The binder covers a patch made of one helix, the loops nearby and a little strand, where nonpolar side chains lie among charged ones. This surface belongs to a DNA-binding response regulator of the OmpR family from the Rhizobium/Agrobacterium group, and the binder is a nanobody. All structures and changes in binding here come from prediction, not from measurement.

Target sequence: MRYQRSRVLKLPLAPTIVAIAKDSALLRSLAFALEAHGYLVKPFRSWKSAKDSTRGAFCVVLDDNLPAADKVAWLADREPGVGTVLLSEDDLELAGRDPGVIVLNKPLAGPDVVTALAILKARAT

Starting nanobody: EVQLVESGGGLVQAGGSLRLSCVASGITGGLNFVAWYRQPPGNERDWVATIYGGRQYYADSVKGRFTVSRDNAKNTLYLQMNSLEPEDTATYYCWDKDRNIWGQGTLVTVSS

The two are predicted to dock like this:
Amino acid sequence: MRYQRSRVLKLPLAPTIVAIAKDSALLRSLAFALEAHGYLVKPFRSWKSAKDSTRGAFCVVLDDNLPAADKVAWLADREPGVGTVLLSEDDLELAGRDPGVIVLNKPLAGPDVVTALAILKARAT
Amino acid sequence: EVQLVESGGGLVQAGGSLRLSCVASGITGGLNFVAWYRQPPGNERDWVATIYGGRQYYADSVKGRFTVSRDNAKNTLYLQMNSLEPEDTATYYCWDKDRNIWGQGTLVTVSS
Repeated sequence: MRYQRSRVLKLPLAPTIVAIAKDSALLRSLAFALEAHGYLVKPFRSWKSAKDSTRGAFCVVLDDNLPAADKVAWLADREPGVGTVLLSEDDLELAGRDPGVIVLNKPLAGPDVVTALAILKARAT
Repeated sequence: EVQLVESGGGLVQAGGSLRLSCVASGITGGLNFVAWYRQPPGNERDWVATIYGGRQYYADSVKGRFTVSRDNAKNTLYLQMNSLEPEDTATYYCWDKDRNIWGQGTLVTVSS
């Protein structure tokens, strides 16, 4: 995160992304791509394990392949003011009805998640 | 004052069907995040189904047998229950998340 050879350089703190998916390969791919764009990625395999870490996070990236009970808990208990990128095969209605959620259709192109995060940042300001 | 009132519960034989209704009164702006829960005799309240954002979500135990729906013109949430099993016996409650209110419940008894 912080680096300088002979002096302290005050860098902005990396915005934290909480990534939630059952699929470990997806979590690794998200971490690789998002860290290359300056995010700090915290990976989790369930909403229950992730929810306390979403406080103060820039955004949540959530895979729609979680169990339905987990997704409903996320919808009910998510941190106010923290937007979500939902990775799904098909749900344009949720995107149109919840301004805190952007839905991305799988399979993902490389820049898709980064672009969605920029949109959520612009909505928050 | 906002109230949720469930109806449609009763006694039904296994394999049968029931349709539950939850009518919201005293609301403005319709139903947005609404759910069905059930409490089997002697047990804790369990999640059954949710409707939000044009999506329907179901507990694994009811998926394929139950259908949740909503009619915002009538401020009513429905639960269509097909292929009922004795394990579906419970008091069924509706919940409105945005207003954090529960209905009083309607009893469903499924006999074998």

Residues are numbered sequentially along each chain, not by an antibody scheme. Each round makes one swap in the parent sequence, meaning the best design so far.

## Round 1: R55D

In CDR2, the binder's R55 forms a salt bridge with target D64 but lies near the like charge of K71. What does reversing its charge with R55D do?

Result: Predicted affinity decreases, and the parent stays. D55 rests against target L92 and hydrogen-bonds to the backbone of E93 and L94, while binder Y57 loses touch with target K71. The new bonds probably do not repay the lost salt bridge.

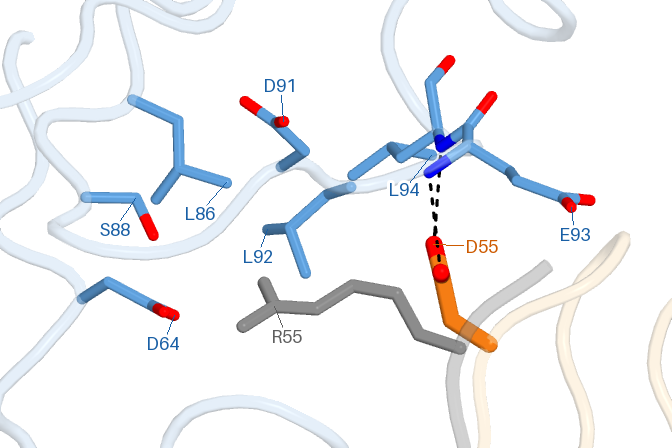
R55D near target D64, L92, E93 and L94, with the old side chain gray, the new one orange and target residues blue. In every panel, a dashed line is a polar contact in that particular model; the discussion ignores those that don't recur across predictions.

## Round 2: G53A

The binder's G53, also in CDR2, makes a backbone-to-backbone hydrogen bond with target L94. What happens when G53A adds a methyl group?

Result: The variant is predicted to bind more tightly and becomes the parent. A53 packs against target L94 and R97, likely covering surface that glycine leaves bare, though binder Y57 slips off target K71.

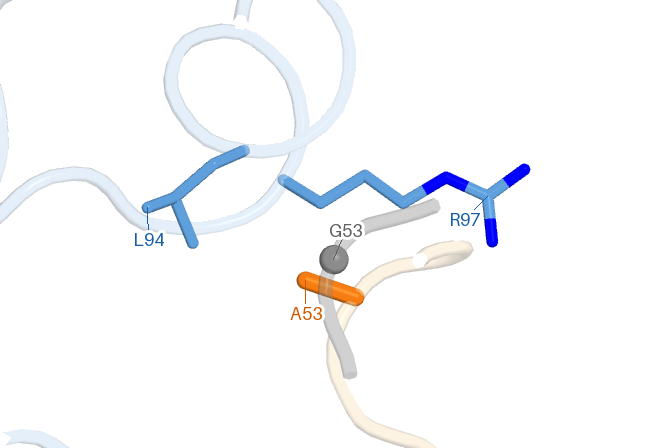
G53A beside target L94 and R97.

## Round 3: R55Y

In the new parent, binder R55 lies against target D91 and forms a salt bridge with it. How does the aromatic swap R55Y fare?

Result: Predicted affinity decreases sharply, and the complex cannot be modelled reliably. Both replacements for R55 remove its positive charge, which suggests that this acidic part of the target favors a cation.

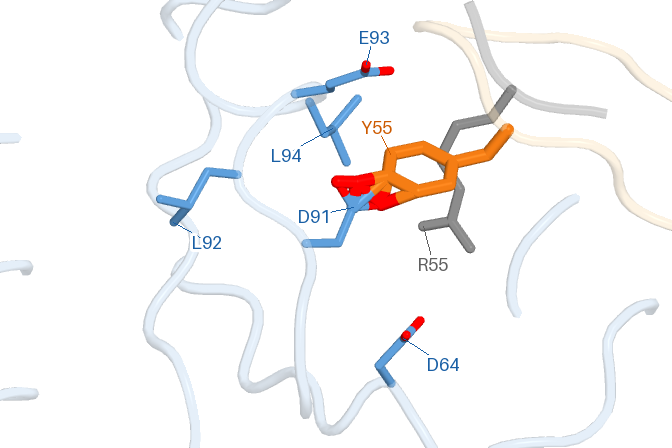
R55Y near target D64, D91, L92, E93 and L94.

## Round 4: Y52N

The binder's Y52, in CDR2, touches target L75 and L94 and hydrogen-bonds to D98. What follows from Y52N, a smaller polar side chain?

Result: The swap is predicted to diminish binding greatly, leaving no dependable pose. Asparagine can form hydrogen bonds, but it probably lacks the reach and surface to span the two leucines.

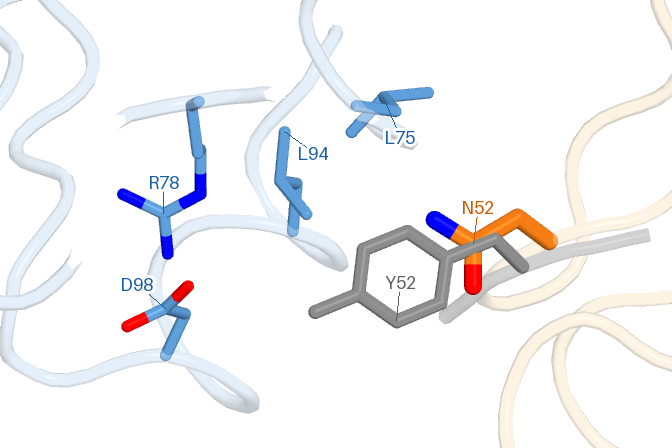
Y52N with target L75, R78, L94 and D98.

## Round 5: Y52F

Y52F keeps the binder ring that meets target L75 and L94 and removes the hydroxyl. What is its effect?

Result: This variant is predicted to bind far more weakly, and its placement is uncertain. Since only the hydroxyl is missing, the hydrogen bond to target D98 appears important.

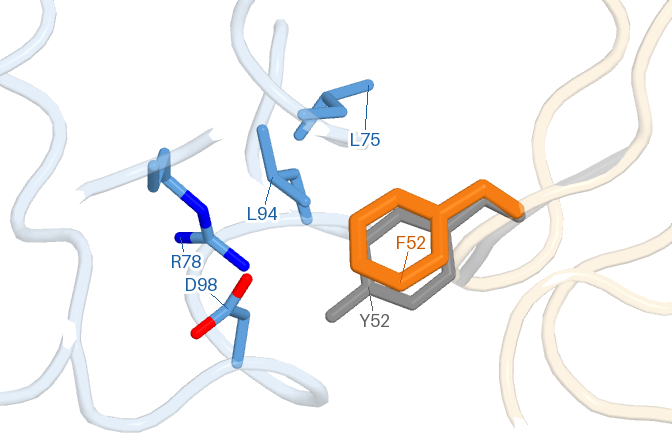
Y52F laid onto the parent's pose, with target L75, R78, L94 and D98.

## Round 6: Y52I

Y52I offers target L75, L94 and D98 a branched aliphatic side chain in place of the binder's tyrosine. How does it compare?

Result: Predicted affinity decreases steeply, with no trustworthy model of the complex. Isoleucine suits leucine neighbors in principle, but it is shorter and cannot hydrogen-bond to target D98.

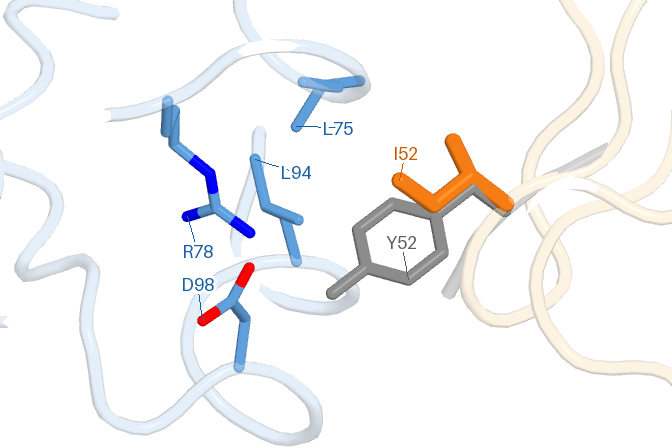
Y52I overlaid on the parent's pose, with target L75, R78, L94 and D98.

## Round 7: K97M

In CDR3, the binder's K97 rests on target A76. What does K97M, similar in length but uncharged, do here?

Result: It is predicted to diminish binding severely, and no clear binding mode emerges. The lysine's lone contact with an alanine does not explain so large a loss.

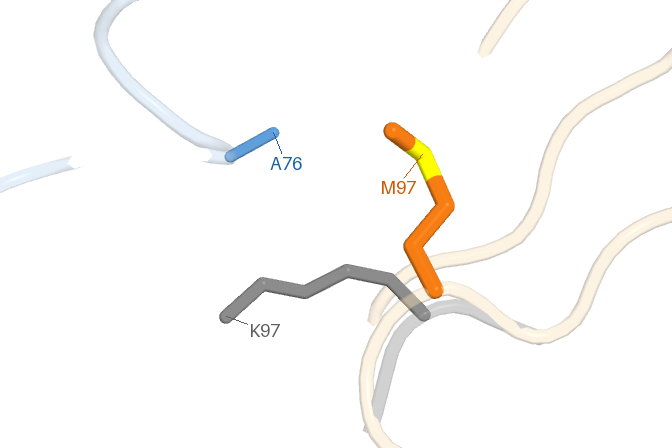
K97M placed on the parent's pose, beside target A76.

## Round 8: T50K

The binder's T50, in CDR2, sits against V72 of the target helix. What happens with the longer, charged side chain of T50K?

Result: The design is predicted to bind much more weakly, and its position on the target is unresolved. Lysine may crowd the helix or bury a charge against nonpolar surface.

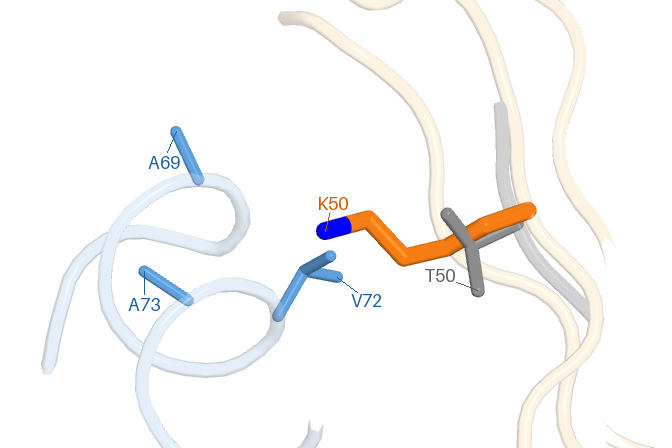
T50K laid onto the parent's pose, near target A69, V72 and A73.

## Round 9: A53N

Binder A53 packs against target L94 and R97. How does an amide at this spot, A53N, change things?

Result: Predicted affinity decreases by a wide margin. N53 hydrogen-bonds to the backbone of target R97, but the alanine's packing is gone, and binder R55 loses its contact and salt bridge with target D91. One new hydrogen bond seems a poor trade for these.

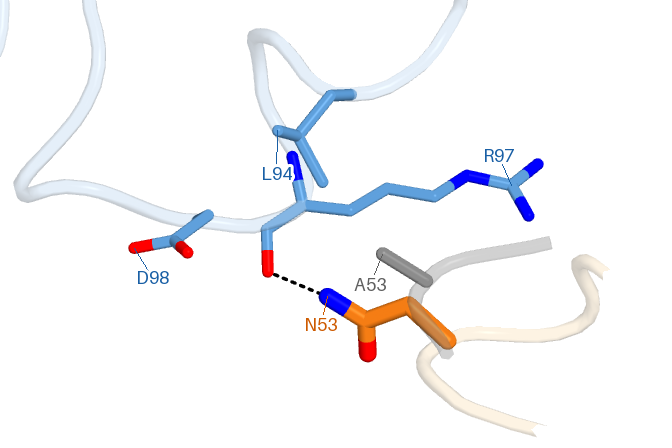
A53N with target L94, R97 and D98.

## Round 10: Y57K

The binder's Y57, in CDR2, lies across target V72 and L75. What does Y57K do on this face of the helix?

Result: The swap is predicted to diminish binding heavily, and no pose can be assigned with confidence. Lysine gives up a broad packing surface and may also be repelled by target K71.

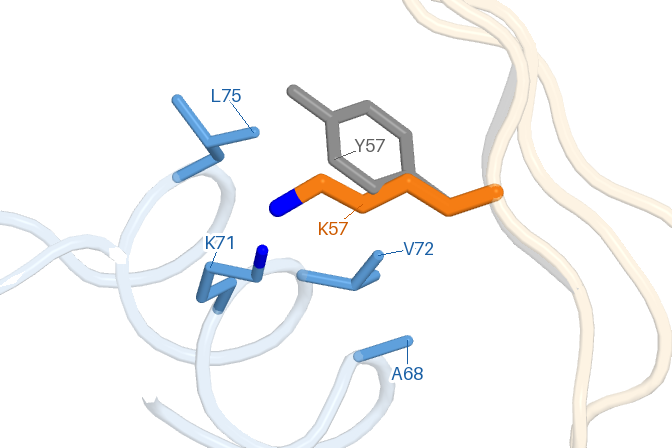
Y57K overlaid on the parent's pose, with target A68, K71, V72 and L75.

## Round 11: G54I

Binder G54, in CDR2, only grazes target E93 and R97. What comes of adding bulk with G54I?

Result: The variant is predicted to bind more weakly, so the parent still carries only G53A. I54 packs against target E93, and binder Y57 gains target A68 and K71. These added contacts do not account for the decline; the loop may need glycine's flexibility.

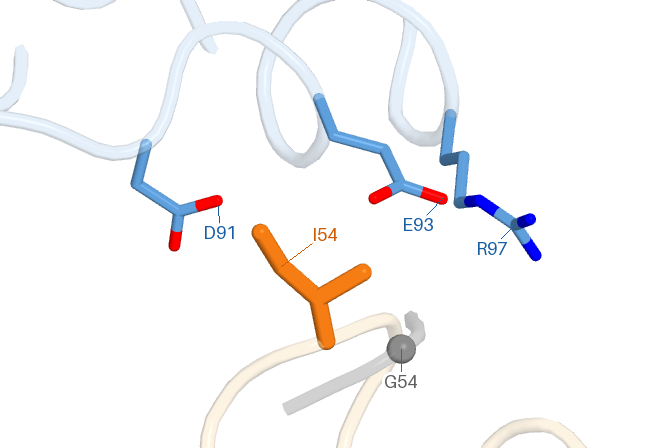
G54I near target D91, E93 and R97.

## Round 12: A53F

A53F puts an aromatic ring where the binder's alanine meets target L94 and R97. How does the design respond?

Result: The swap is predicted to boost binding and is carried forward. F53 keeps both contacts and extends to target D98, probably helped by a flat face that can lie against leucine and arginine. Elsewhere, binder Y57 trades target L75 for A68, and binder W95 gains target A76 as binder F33 loses it.

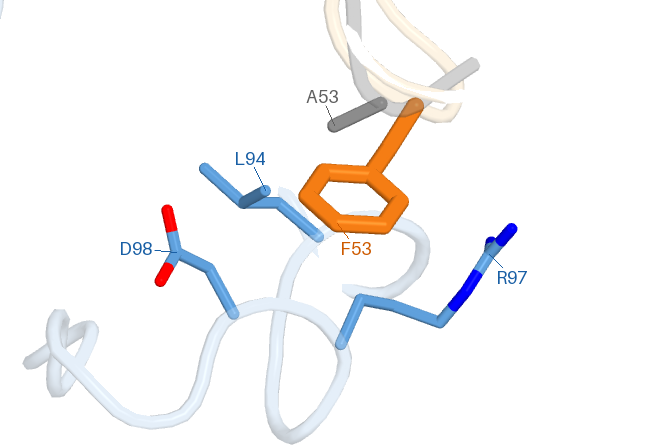
A53F with target L94, R97 and D98.

## Round 13: F53K

Binder F53 now covers target L94, R97 and D98. What does the positive charge of F53K bring to this mixed site?

Result: Predicted affinity decreases drastically, and the modelled arrangement is unreliable. Any attraction to target D98 is likely outweighed by the loss of the ring and repulsion from target R97.

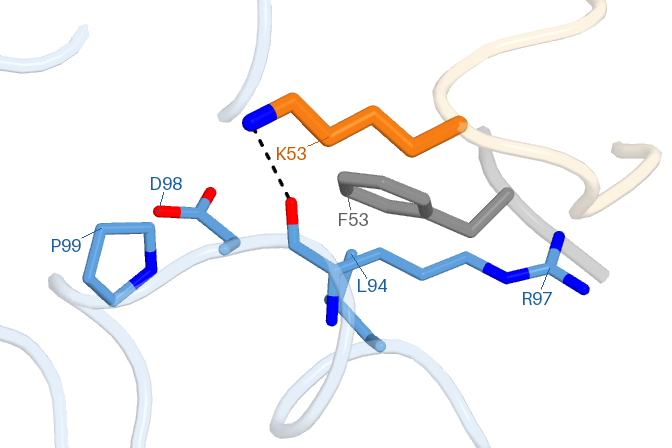
F53K near target L94, R97, D98 and P99.

## Round 14: Y52D

In this parent, binder Y52 packs against target L75, L94 and D98 and still hydrogen-bonds to D98. How does the acidic swap Y52D fare?

Result: The design is predicted to bind far more weakly, with no credible pose. Aspartate removes the ring and would face another negative charge. All four replacements suggest that this site needs ring and hydroxyl together.

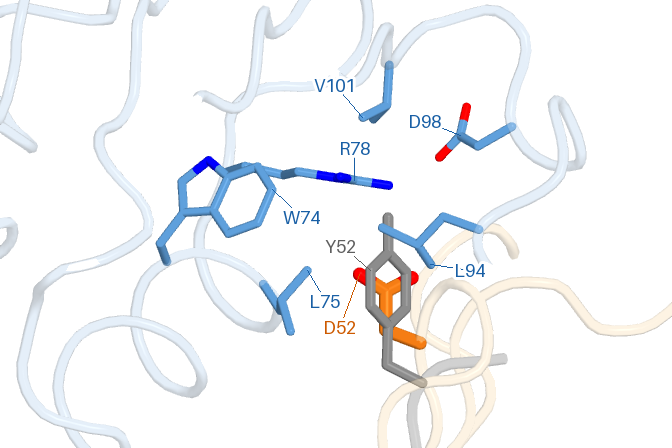
Y52D among target W74, L75, R78, L94, D98 and V101.

## Round 15: F33M

In CDR1, the binder's F33 touches target L75. What happens when F33M exchanges its ring for a flexible chain?

Result: Predicted affinity increases, and this variant becomes the parent. M33 only brushes target L75, R78 and D98, while binder Y52 gains contact with target W74. The benefit may be indirect, with a slimmer neighbor letting the tyrosine settle against the helix.

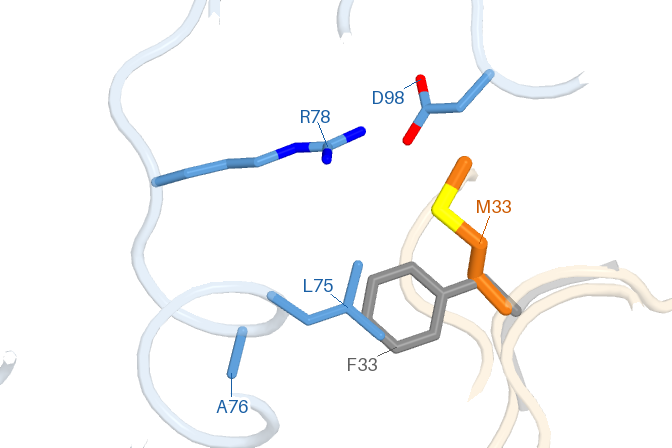
F33M with target L75, A76, R78 and D98.

## Round 16: F53M

F53M makes the same exchange at the binder ring that covers target L94, R97 and D98. What is the effect here?

Result: It is predicted to diminish binding greatly, and the parent stays. M53 contacts target V101 instead. Binder R55 gains a salt bridge with target D90 and contact with L92, but binder T50 loses target V72 and binder Y52 loses target L94. Nonpolar character alone seems insufficient: the flexible chain may shift the loop where alanine and phenylalanine hold it in place.

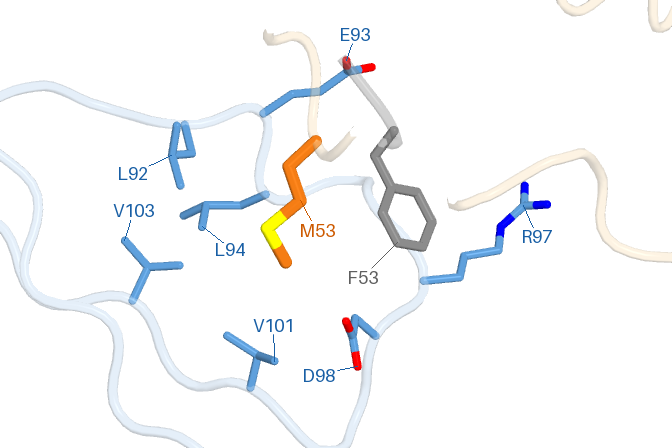
F53M near target L92, E93, L94, R97, D98, V101 and V103.

## What this target wants

The best design comes from round 15. It carries F33M + G53F, with position 53 reached by way of alanine. It is predicted to bind far more tightly than the starting nanobody, and its interface is modelled with confidence.

Final nanobody: EVQLVESGGGLVQAGGSLRLSCVASGITGGLNMVAWYRQPPGNERDWVATIYFGRQYYADSVKGRFTVSRDNAKNTLYLQMNSLEPEDTATYYCWDKDRNIWGQGTLVTVSS

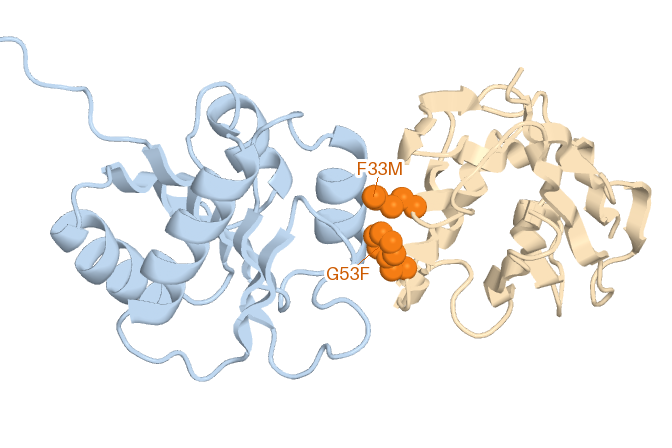
The whole final complex, with the target pale blue, the binder pale orange and the side chains that differ from the start as orange spheres.

The predictions favor an interface carried mainly by CDR2. Binder position 52 calls for tyrosine, which packs against target W74, L75, L94 and D98 and hydrogen-bonds to D98. Position 53 does best with phenylalanine over target L94, R97 and D98, followed by alanine. Glycine is preferred to isoleucine at 54. At 55, the predictions favor arginine, which pairs with target D64 and D91 despite the nearby K71.

Along the target helix, the favored residues are a compact T50 against target V72 and an aromatic Y57 across target A68, K71 and V72. The binder's framework W47, never varied, covers target A68, A69 and V72. Binder W95 and K97 meet target A76, and that lysine appears worth keeping. At binder position 33, methionine is preferred to phenylalanine despite its light contact.

The predictions argue against replacing binder Y52, removing the positive charge at 55 or 97, putting lysine at 50, 53 or 57, and using asparagine or methionine at 53. They also discourage pursuing a new hydrogen bond or salt bridge at the cost of established packing around target V72, L94 and R97.